# Designing a minibinder against Microvirgula adenylate kinase

A tryptophan, the only one in the target sequence, marks the binding site on this protein, identified as adenylate kinase from Microvirgula. The site also takes in the amino terminus, several charged side chains and a short loop between strands.

Target sequence: MNRLDASVVAVNCEASLALVEVELDNGTRLTAMMAGGAGAFVPGARVTAGFKSAEVSLAKGALGRISLRNRLVATIDSLDLGRLMARVTLDCDGHKIVSLITARAASDLELAPGDAVTALIKANELSLWIEAGDGPC

The starting binder, a helical protein of 88 residues: SNPLAEEFLRQFKEEYGIEIDPEFEREAMELLKQFFGGKITLEEVNRKLRELAERFREQAPEEKQDIYLFLGVMLEDDLVHFVMEANQ

Predicted structure:
Amino acid sequence: MNRLDASVVAVNCEASLALVEVELDNGTRLTAMMAGGAGAFVPGARVTAGFKSAEVSLAKGALGRISLRNRLVATIDSLDLGRLMARVTLDCDGHKIVSLITARAASDLELAPGDAVTALIKANELSLWIEAGDGPC
Amino acid sequence: SNPLAEEFLRQFKEEYGIEIDPEFEREAMELLKQFFGGKITLEEVNRKLRELAERFREQAPEEKQDIYLFLGVMLEDDLVHFVMEANQ
Repeated sequence: MNRLDASVVAVNCEASLALVEVELDNGTRLTAMMAGGAGAFVPGARVTAGFKSAEVSLAKGALGRISLRNRLVATIDSLDLGRLMARVTLDCDGHKIVSLITARAASDLELAPGDAVTALIKANELSLWIEAGDGPC
Repeated sequence: SNPLAEEFLRQFKEEYGIEIDPEFEREAMELLKQFFGGKITLEEVNRKLRELAERFREQAPEEKQDIYLFLGVMLEDDLVHFVMEANQ
């Protein structure tokens, strides 16, 4: 799972639904949509933002009007192309992000190391955890 | 610790509905037991699982190689998620 350190900047709740906005160290804002469990997230809290590799979409070139809330500017470090699938390793401001897409999507986008791309994650595919202190585990 | 390793792998297999080579499964279980037993770190077990998946991918017939690409990525994703959820 991809993991980024962040701080909570806003929480908007309606009954059991919540939108939690967080800010990465580089100023990038991300939004997590969750059903229940938002009570622990308060502005200023340190959190880990997590998302699975299969939930990372890639765009190359200018983005039109899209509903995807989470957008990370990145560069392709490497491409591991299989017959059906491709593992794409990205550098996002010094952080490693992995995307798992179809081989056809990688071919259609003509992805290559050094390419500038946007990593896209839906708000409902972003998970948040209160930072546990001394790293994972 | 062994209960967590067994629970993780059971949930993983159920979620994807995939058949895993018994030799791969045994080696992956051994790594997971070392992690949940506190012998190796999360970063280290994920590295070893990726290496395991790559080794099986290289040895597999061409038509079976992509399942190991999938396993290498999805085991790491799901293990990190499992650990983060267990710590809540």

The binder meets the target mainly through helix 4. All structures here, and every shift in binding, come from computation, with no experiment to confirm them. Each round makes swaps in the reference, the best binder so far, and they carry forward only where stated. Target residues are marked as such; all others are the binder's.

## D to W at position 66, V to R at position 73

What do larger side chains do on helix 4? Predicted affinity falls sharply. D66 hydrogen-bonds to the backbone of target R83, L84 and M85, while V73 rests against target R87 and L100. The variant cannot be placed reliably, so lost hydrogen bonds and crowding are only plausible causes.

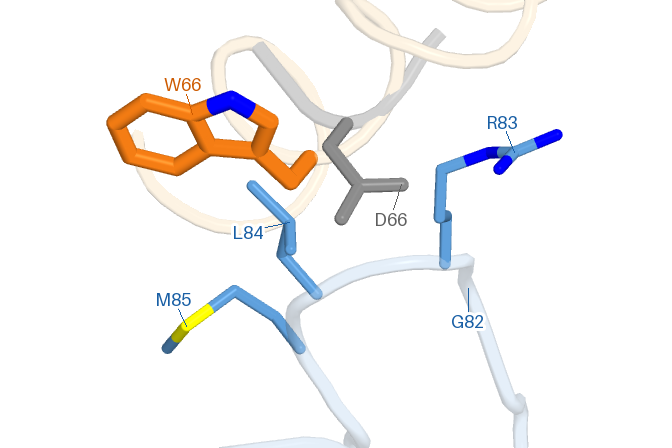
D to W at position 66 beside target G82 through M85, with the old side chain gray, the new orange and target residues blue. Throughout, dashed lines are the polar contacts of just the one model drawn; the discussion ignores those that don't recur across predictions.

## E to D at position 62, D to E at position 77

Can one acid replace another? The pair is predicted to bind far worse. Loop residue E62 forms a salt bridge with target R83. On helix 4, D77 hydrogen-bonds to target S53 and the backbone of target M1 and S53. No dependable arrangement emerges afterward, suggesting that reach matters as well as charge.

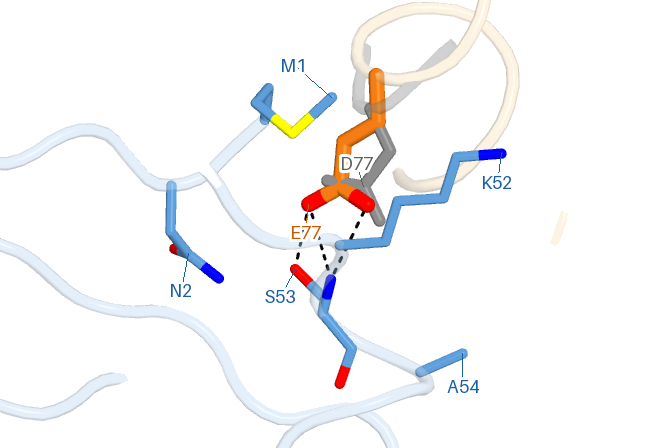
D to E at position 77, with target M1, K52 and S53.

## F to W at position 35, E to S at position 85

How do a bigger ring and a smaller polar group fare? They are computed to be unfavorable. Position 35, on helix 2, has no lasting target contact either way. On helix 4, S85 loses the hydrogen bond from E85 to target W129, a possible cause.

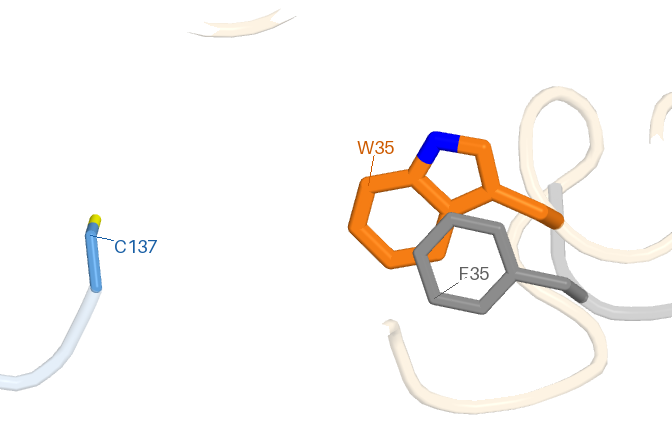
F to W at position 35, with target C137.

## P to A at position 3, D to P at position 21, E to P at position 62

What follows from redistributing prolines? Predicted affinity rises, and this becomes the reference. Positions 3 (helix 1) and 21 (a loop) make no stable target contact. P62 gives up the salt bridge to target R83 and only grazes it. Elsewhere, E15 gains a bridge to target K52, and D77 loses packing against target S53. Stiffer loops may help, but the contacts offer no clear explanation.

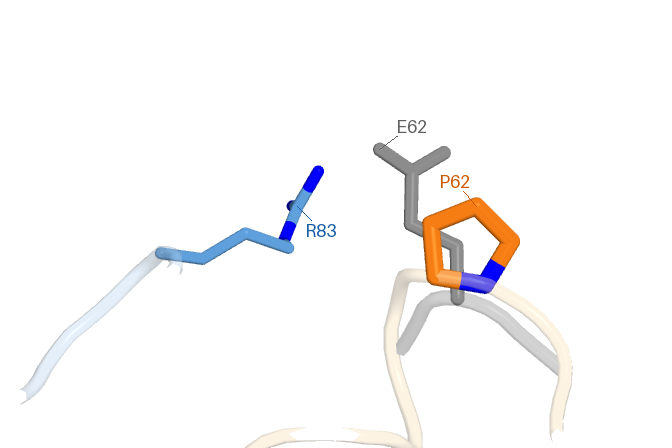
E to P at position 62, with target R83.

## Y to V at position 16, D to L at position 77

Do aliphatic side chains suit these positions? The swaps are predicted to be very harmful. Y16, on helix 1, merely brushes target K52, whereas D77 hydrogen-bonds to target M1 and S53. Leucine's side chain cannot make those bonds, which may be why the variant finds no convincing fit.

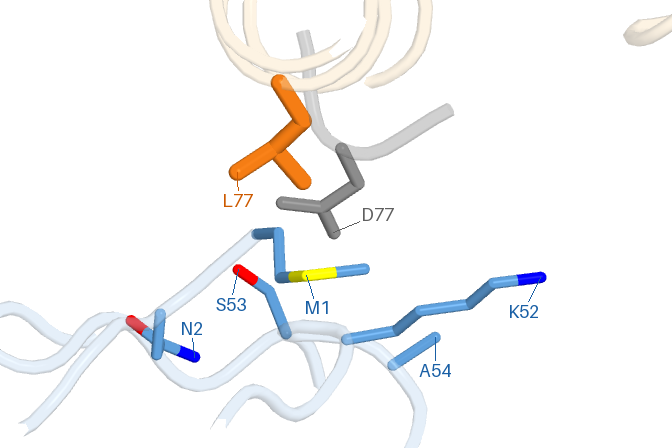
D to L at position 77, with target M1, K52 and S53.

## L to R at position 69, Q to M at position 88

What if helix 4 gains a positive charge and the tail a methionine? This is predicted to diminish binding greatly. L69 lightly touches a patch including target D80, M85 and R87. R69 forms a salt bridge with target D80, but R57 loses its own, suggesting competition. M88 also drops the contact Q88 makes with target W129.

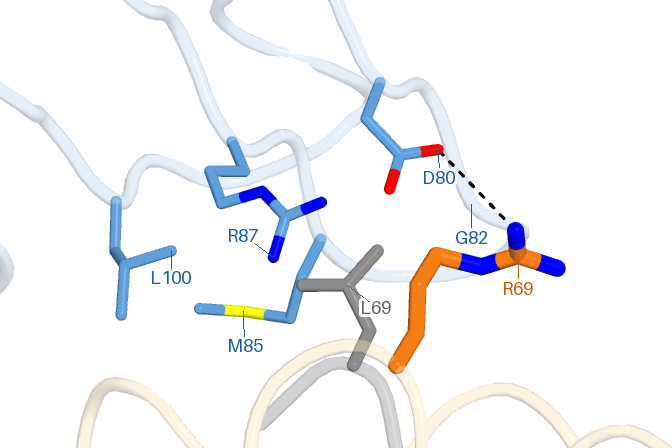
L to R at position 69, with target D80, M85 and R87.

## D to N at position 66, L to A at position 69, D to T at position 78

What comes of neutralizing two acids and trimming a leucine? Predicted affinity falls steeply. In the reference, D66 holds the backbone of target R83 through M85, L69 lies nearby, and D78 pairs with target K52. The altered helix 4 has no trustworthy placement, and the three effects cannot be separated.

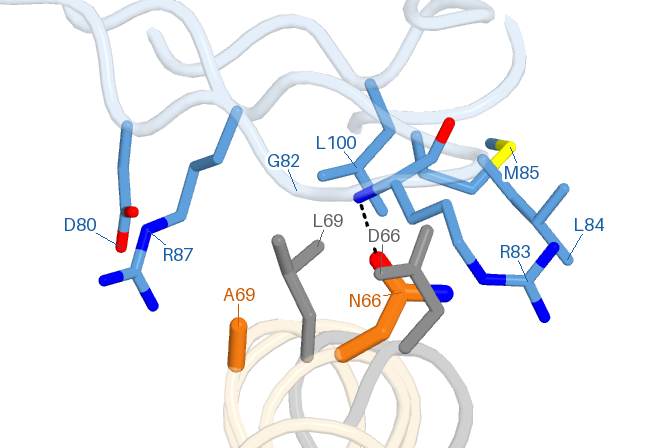
D to N at position 66 and L to A at position 69, with target D80, G82 through M85, and R87.

## R to M at position 57, L to I at position 69

How does the target receive methionine and isoleucine? The variant is predicted to bind worse. R57, on helix 3, forms a salt bridge with target D80, which M57 only skims, while I69 keeps light contacts much like leucine's. The missing charge pair is a reasonable suspect, though E15 also loses its bridge to target K52.

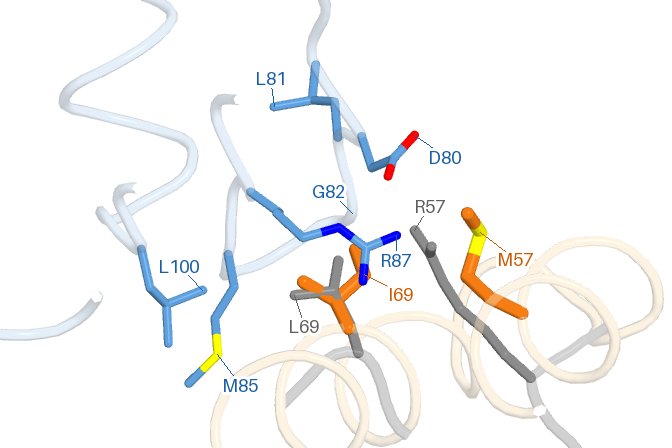
R to M at position 57 and L to I at position 69, with target D80, M85 and R87.

## E to T at position 15, V to D at position 80

Does it matter if helix 1 loses an acid and helix 4 gains one? Predicted affinity stays about level. T15 lacks the bridge to target K52. Like valine, the new aspartate lies against target M1 and R3, adding a backbone hydrogen bond to the former and a salt bridge to the latter. Gains and losses may cancel.

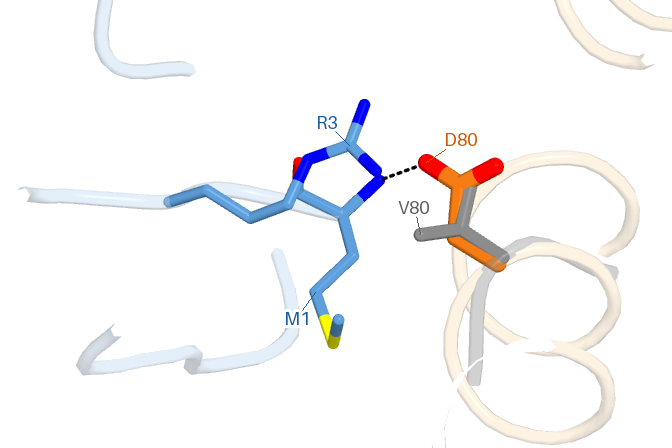
V to D at position 80, with target M1 and R3.

## L to F at position 69, E to K at position 85

What do a ring and a charge reversal bring? They are computed to be strongly unfavorable. F69 presses more fully against target D80, M85, R87 and L100, but D66 loses its hydrogen bond to the backbone of target M85, perhaps displaced by the added bulk. K85 forfeits the bond to target W129.

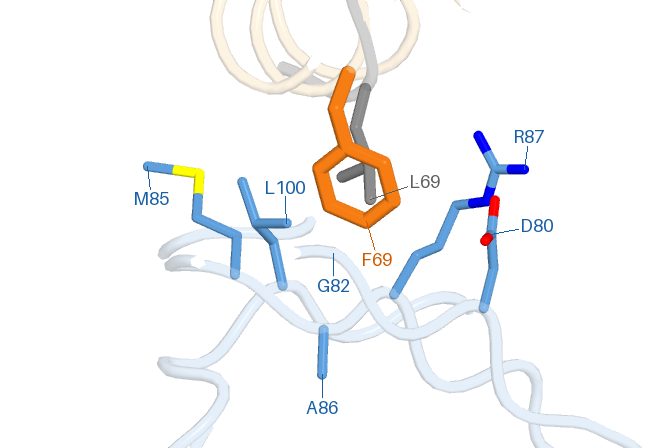
L to F at position 69, with target D80, M85, R87 and L100.

## L to M at position 32, N to E at position 46

What about methionine on helix 2 and an acid on helix 3? Together they are predicted to boost binding, and both enter the reference. Position 32 has no stable target contact before or after. Unlike N46, E46 reaches the target, hydrogen-bonding to its M1 backbone and pairing with its R3. That probably explains the gain, despite E15 losing its bridge to target K52.

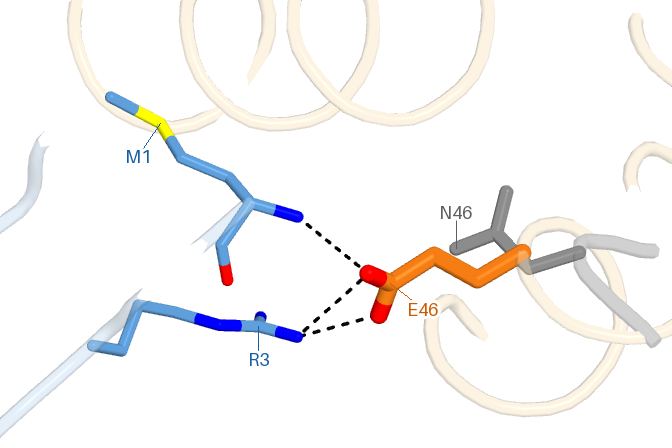
N to E at position 46, with target M1 and R3.

## E to D at position 43, V to T at position 80

Do a shorter acid and a hydroxyl change anything? They are predicted to be harmless, with no clear benefit. D43, on helix 3, gains a salt bridge to target R3, possibly redundant with that of E46. T80 keeps valine's contacts with target M1 and R3.

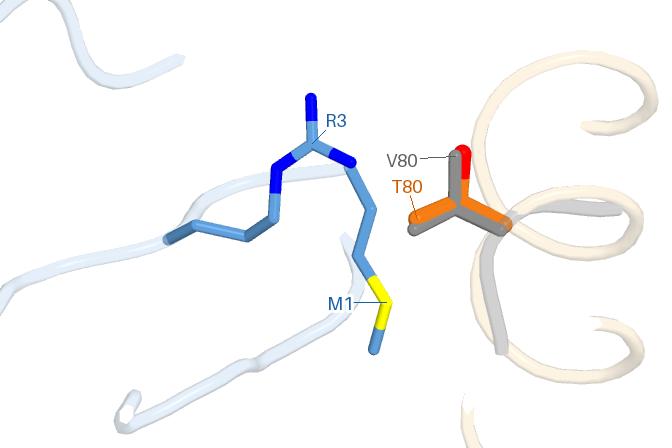
V to T at position 80, with target M1 and R3.

## F to L at position 70, Q to F at position 88

What if a ring leaves helix 4 and another appears at the tail? Predicted affinity falls. F70 sits against target M85, which L70 only brushes, and F88 does not keep the contact of Q88 with target W129. L69 and M74 also lose contacts, suggesting a looser fit.

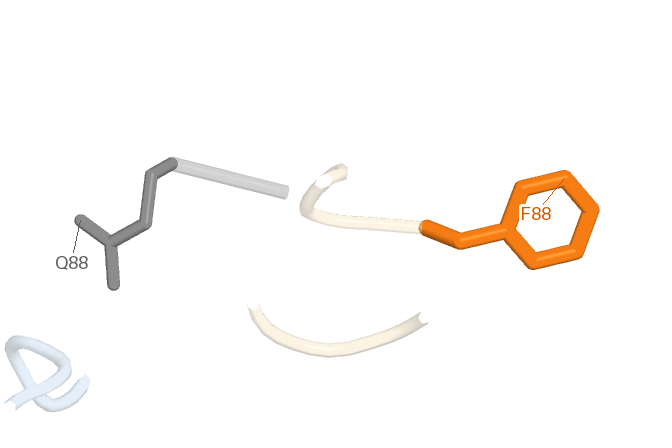
Q to F at position 88, with the old binder overlaid on the new pose and no target residue near enough to draw.

## Y to V at position 16, P to Y at position 62, D to K at position 78

How do these scattered swaps combine? They are predicted to be harmful. V16 loses a faint contact with target K52, while Y62 leans more fully on target R83. K78 replaces the salt bridge to target K52 with a like charge, so repulsion probably contributes.

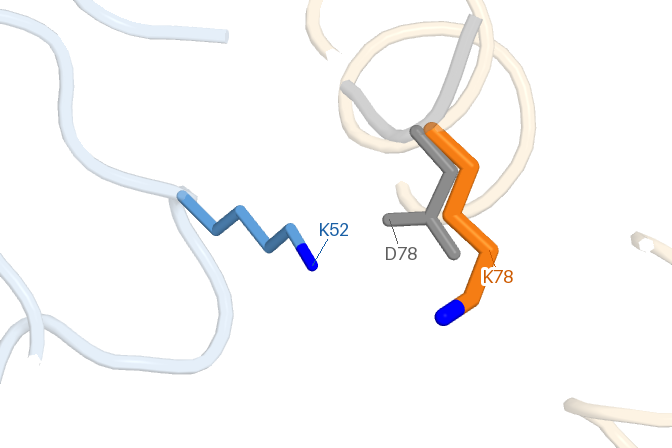
D to K at position 78, with target K52.

## E to D at position 54, E to P at position 76

What do a shorter acid on helix 3 and a proline on helix 4 do? They are predicted to be helpful, and the reference adopts both. D54 keeps the salt bridge that E54 makes with target R87 but no longer sits close to target D80, which may ease repulsion. P76 gives up a slight touch on target M1. Proline usually strains helices, and its role here is unclear.

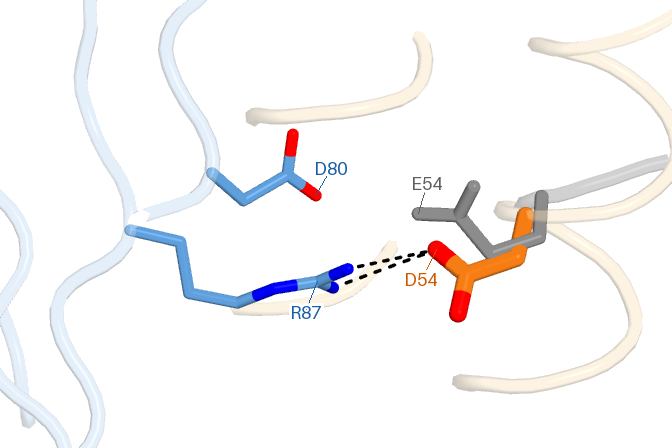
E to D at position 54, with target D80 and R87.

## V to Y at position 73, H to F at position 81

How do large aromatic groups fare on helix 4? The design is predicted to bind much worse. Y73 trades target L100 for target S53 and V98 and hydrogen-bonds to target R87. F81 keeps target M1 and K52 and adds target F51, S127 and W129. However, L69, V80 and E85 each lose an interaction, so the rings may unseat their neighbors.

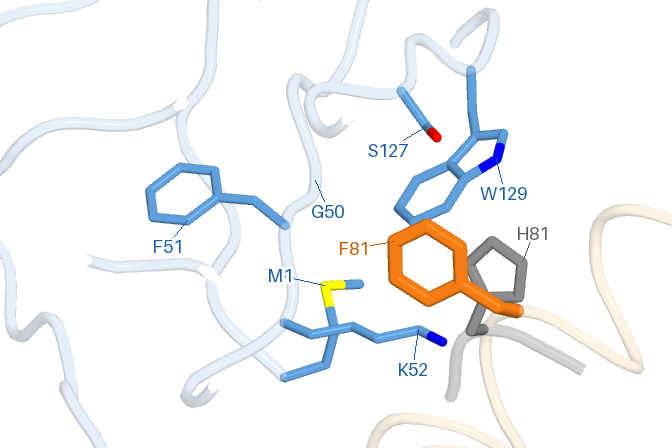
H to F at position 81, with target M1, F51, K52 and W129.

## E to H at position 46, E to P at position 85

What happens when these two glutamates are replaced? The result is computed to be highly unfavorable. H46 keeps the backbone hydrogen bond to target M1 but loses the salt bridge to target R3. P85 makes no bond to target W129, and Q88 leaves that residue too, perhaps because proline distorts the end of helix 4.

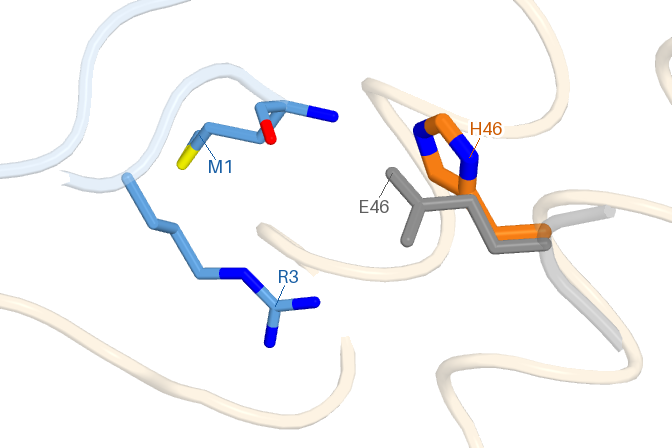
E to H at position 46, with target M1 and R3.

## The resulting design

The best design overall is predicted to bind far better than the start. It carries A3, P21, M32, E46, D54, P62 and P76, which arrive in groups, so none earns credit alone.

Final sequence: SNALAEEFLRQFKEEYGIEIPPEFEREAMELMKQFFGGKITLEEVERKLRELADRFREQAPPEKQDIYLFLGVMLPDDLVHFVMEANQ

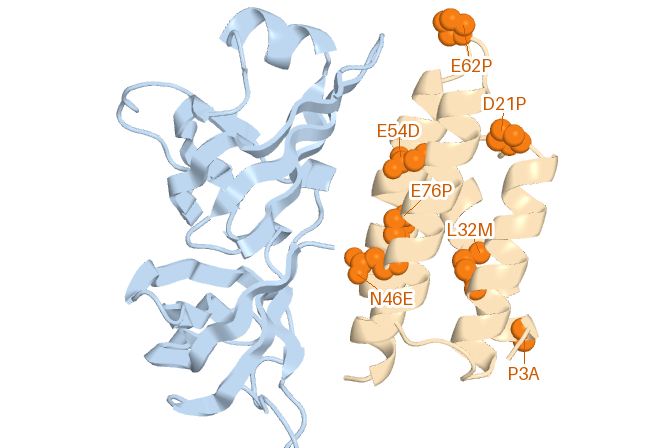
The final complex, with the target pale blue, the binder pale orange and side chains that differ from the start as orange spheres.

## What this target wants from a binder

The predictions favor short acids at positions 66 and 77 of helix 4: D66 for the backbone of target R83 through M85, and D77 for target M1 and S53. Between them, they favor hydrophobic L69, F70, V73 and M74 against target M85, R87, L100 and A54. Further along, H81 covers target M1 and K52, while M84, E85 and Q88 meet target W129, with E85 accepting a hydrogen bond.

Around this core, the models prefer matched charges: E46 with target R3, D54 with target R87, R57 with target D80, and D78 with target K52. Position 80 appears to accept valine, threonine or aspartate, and position 62 can do without its salt bridge.

Although combined swaps leave individual effects uncertain, the predictions argue against replacing D66, D77, E85 or Q88, enlarging positions 69 or 73, or putting a positive charge beside target K52. They also give little reward for new contacts that come at the expense of existing ones.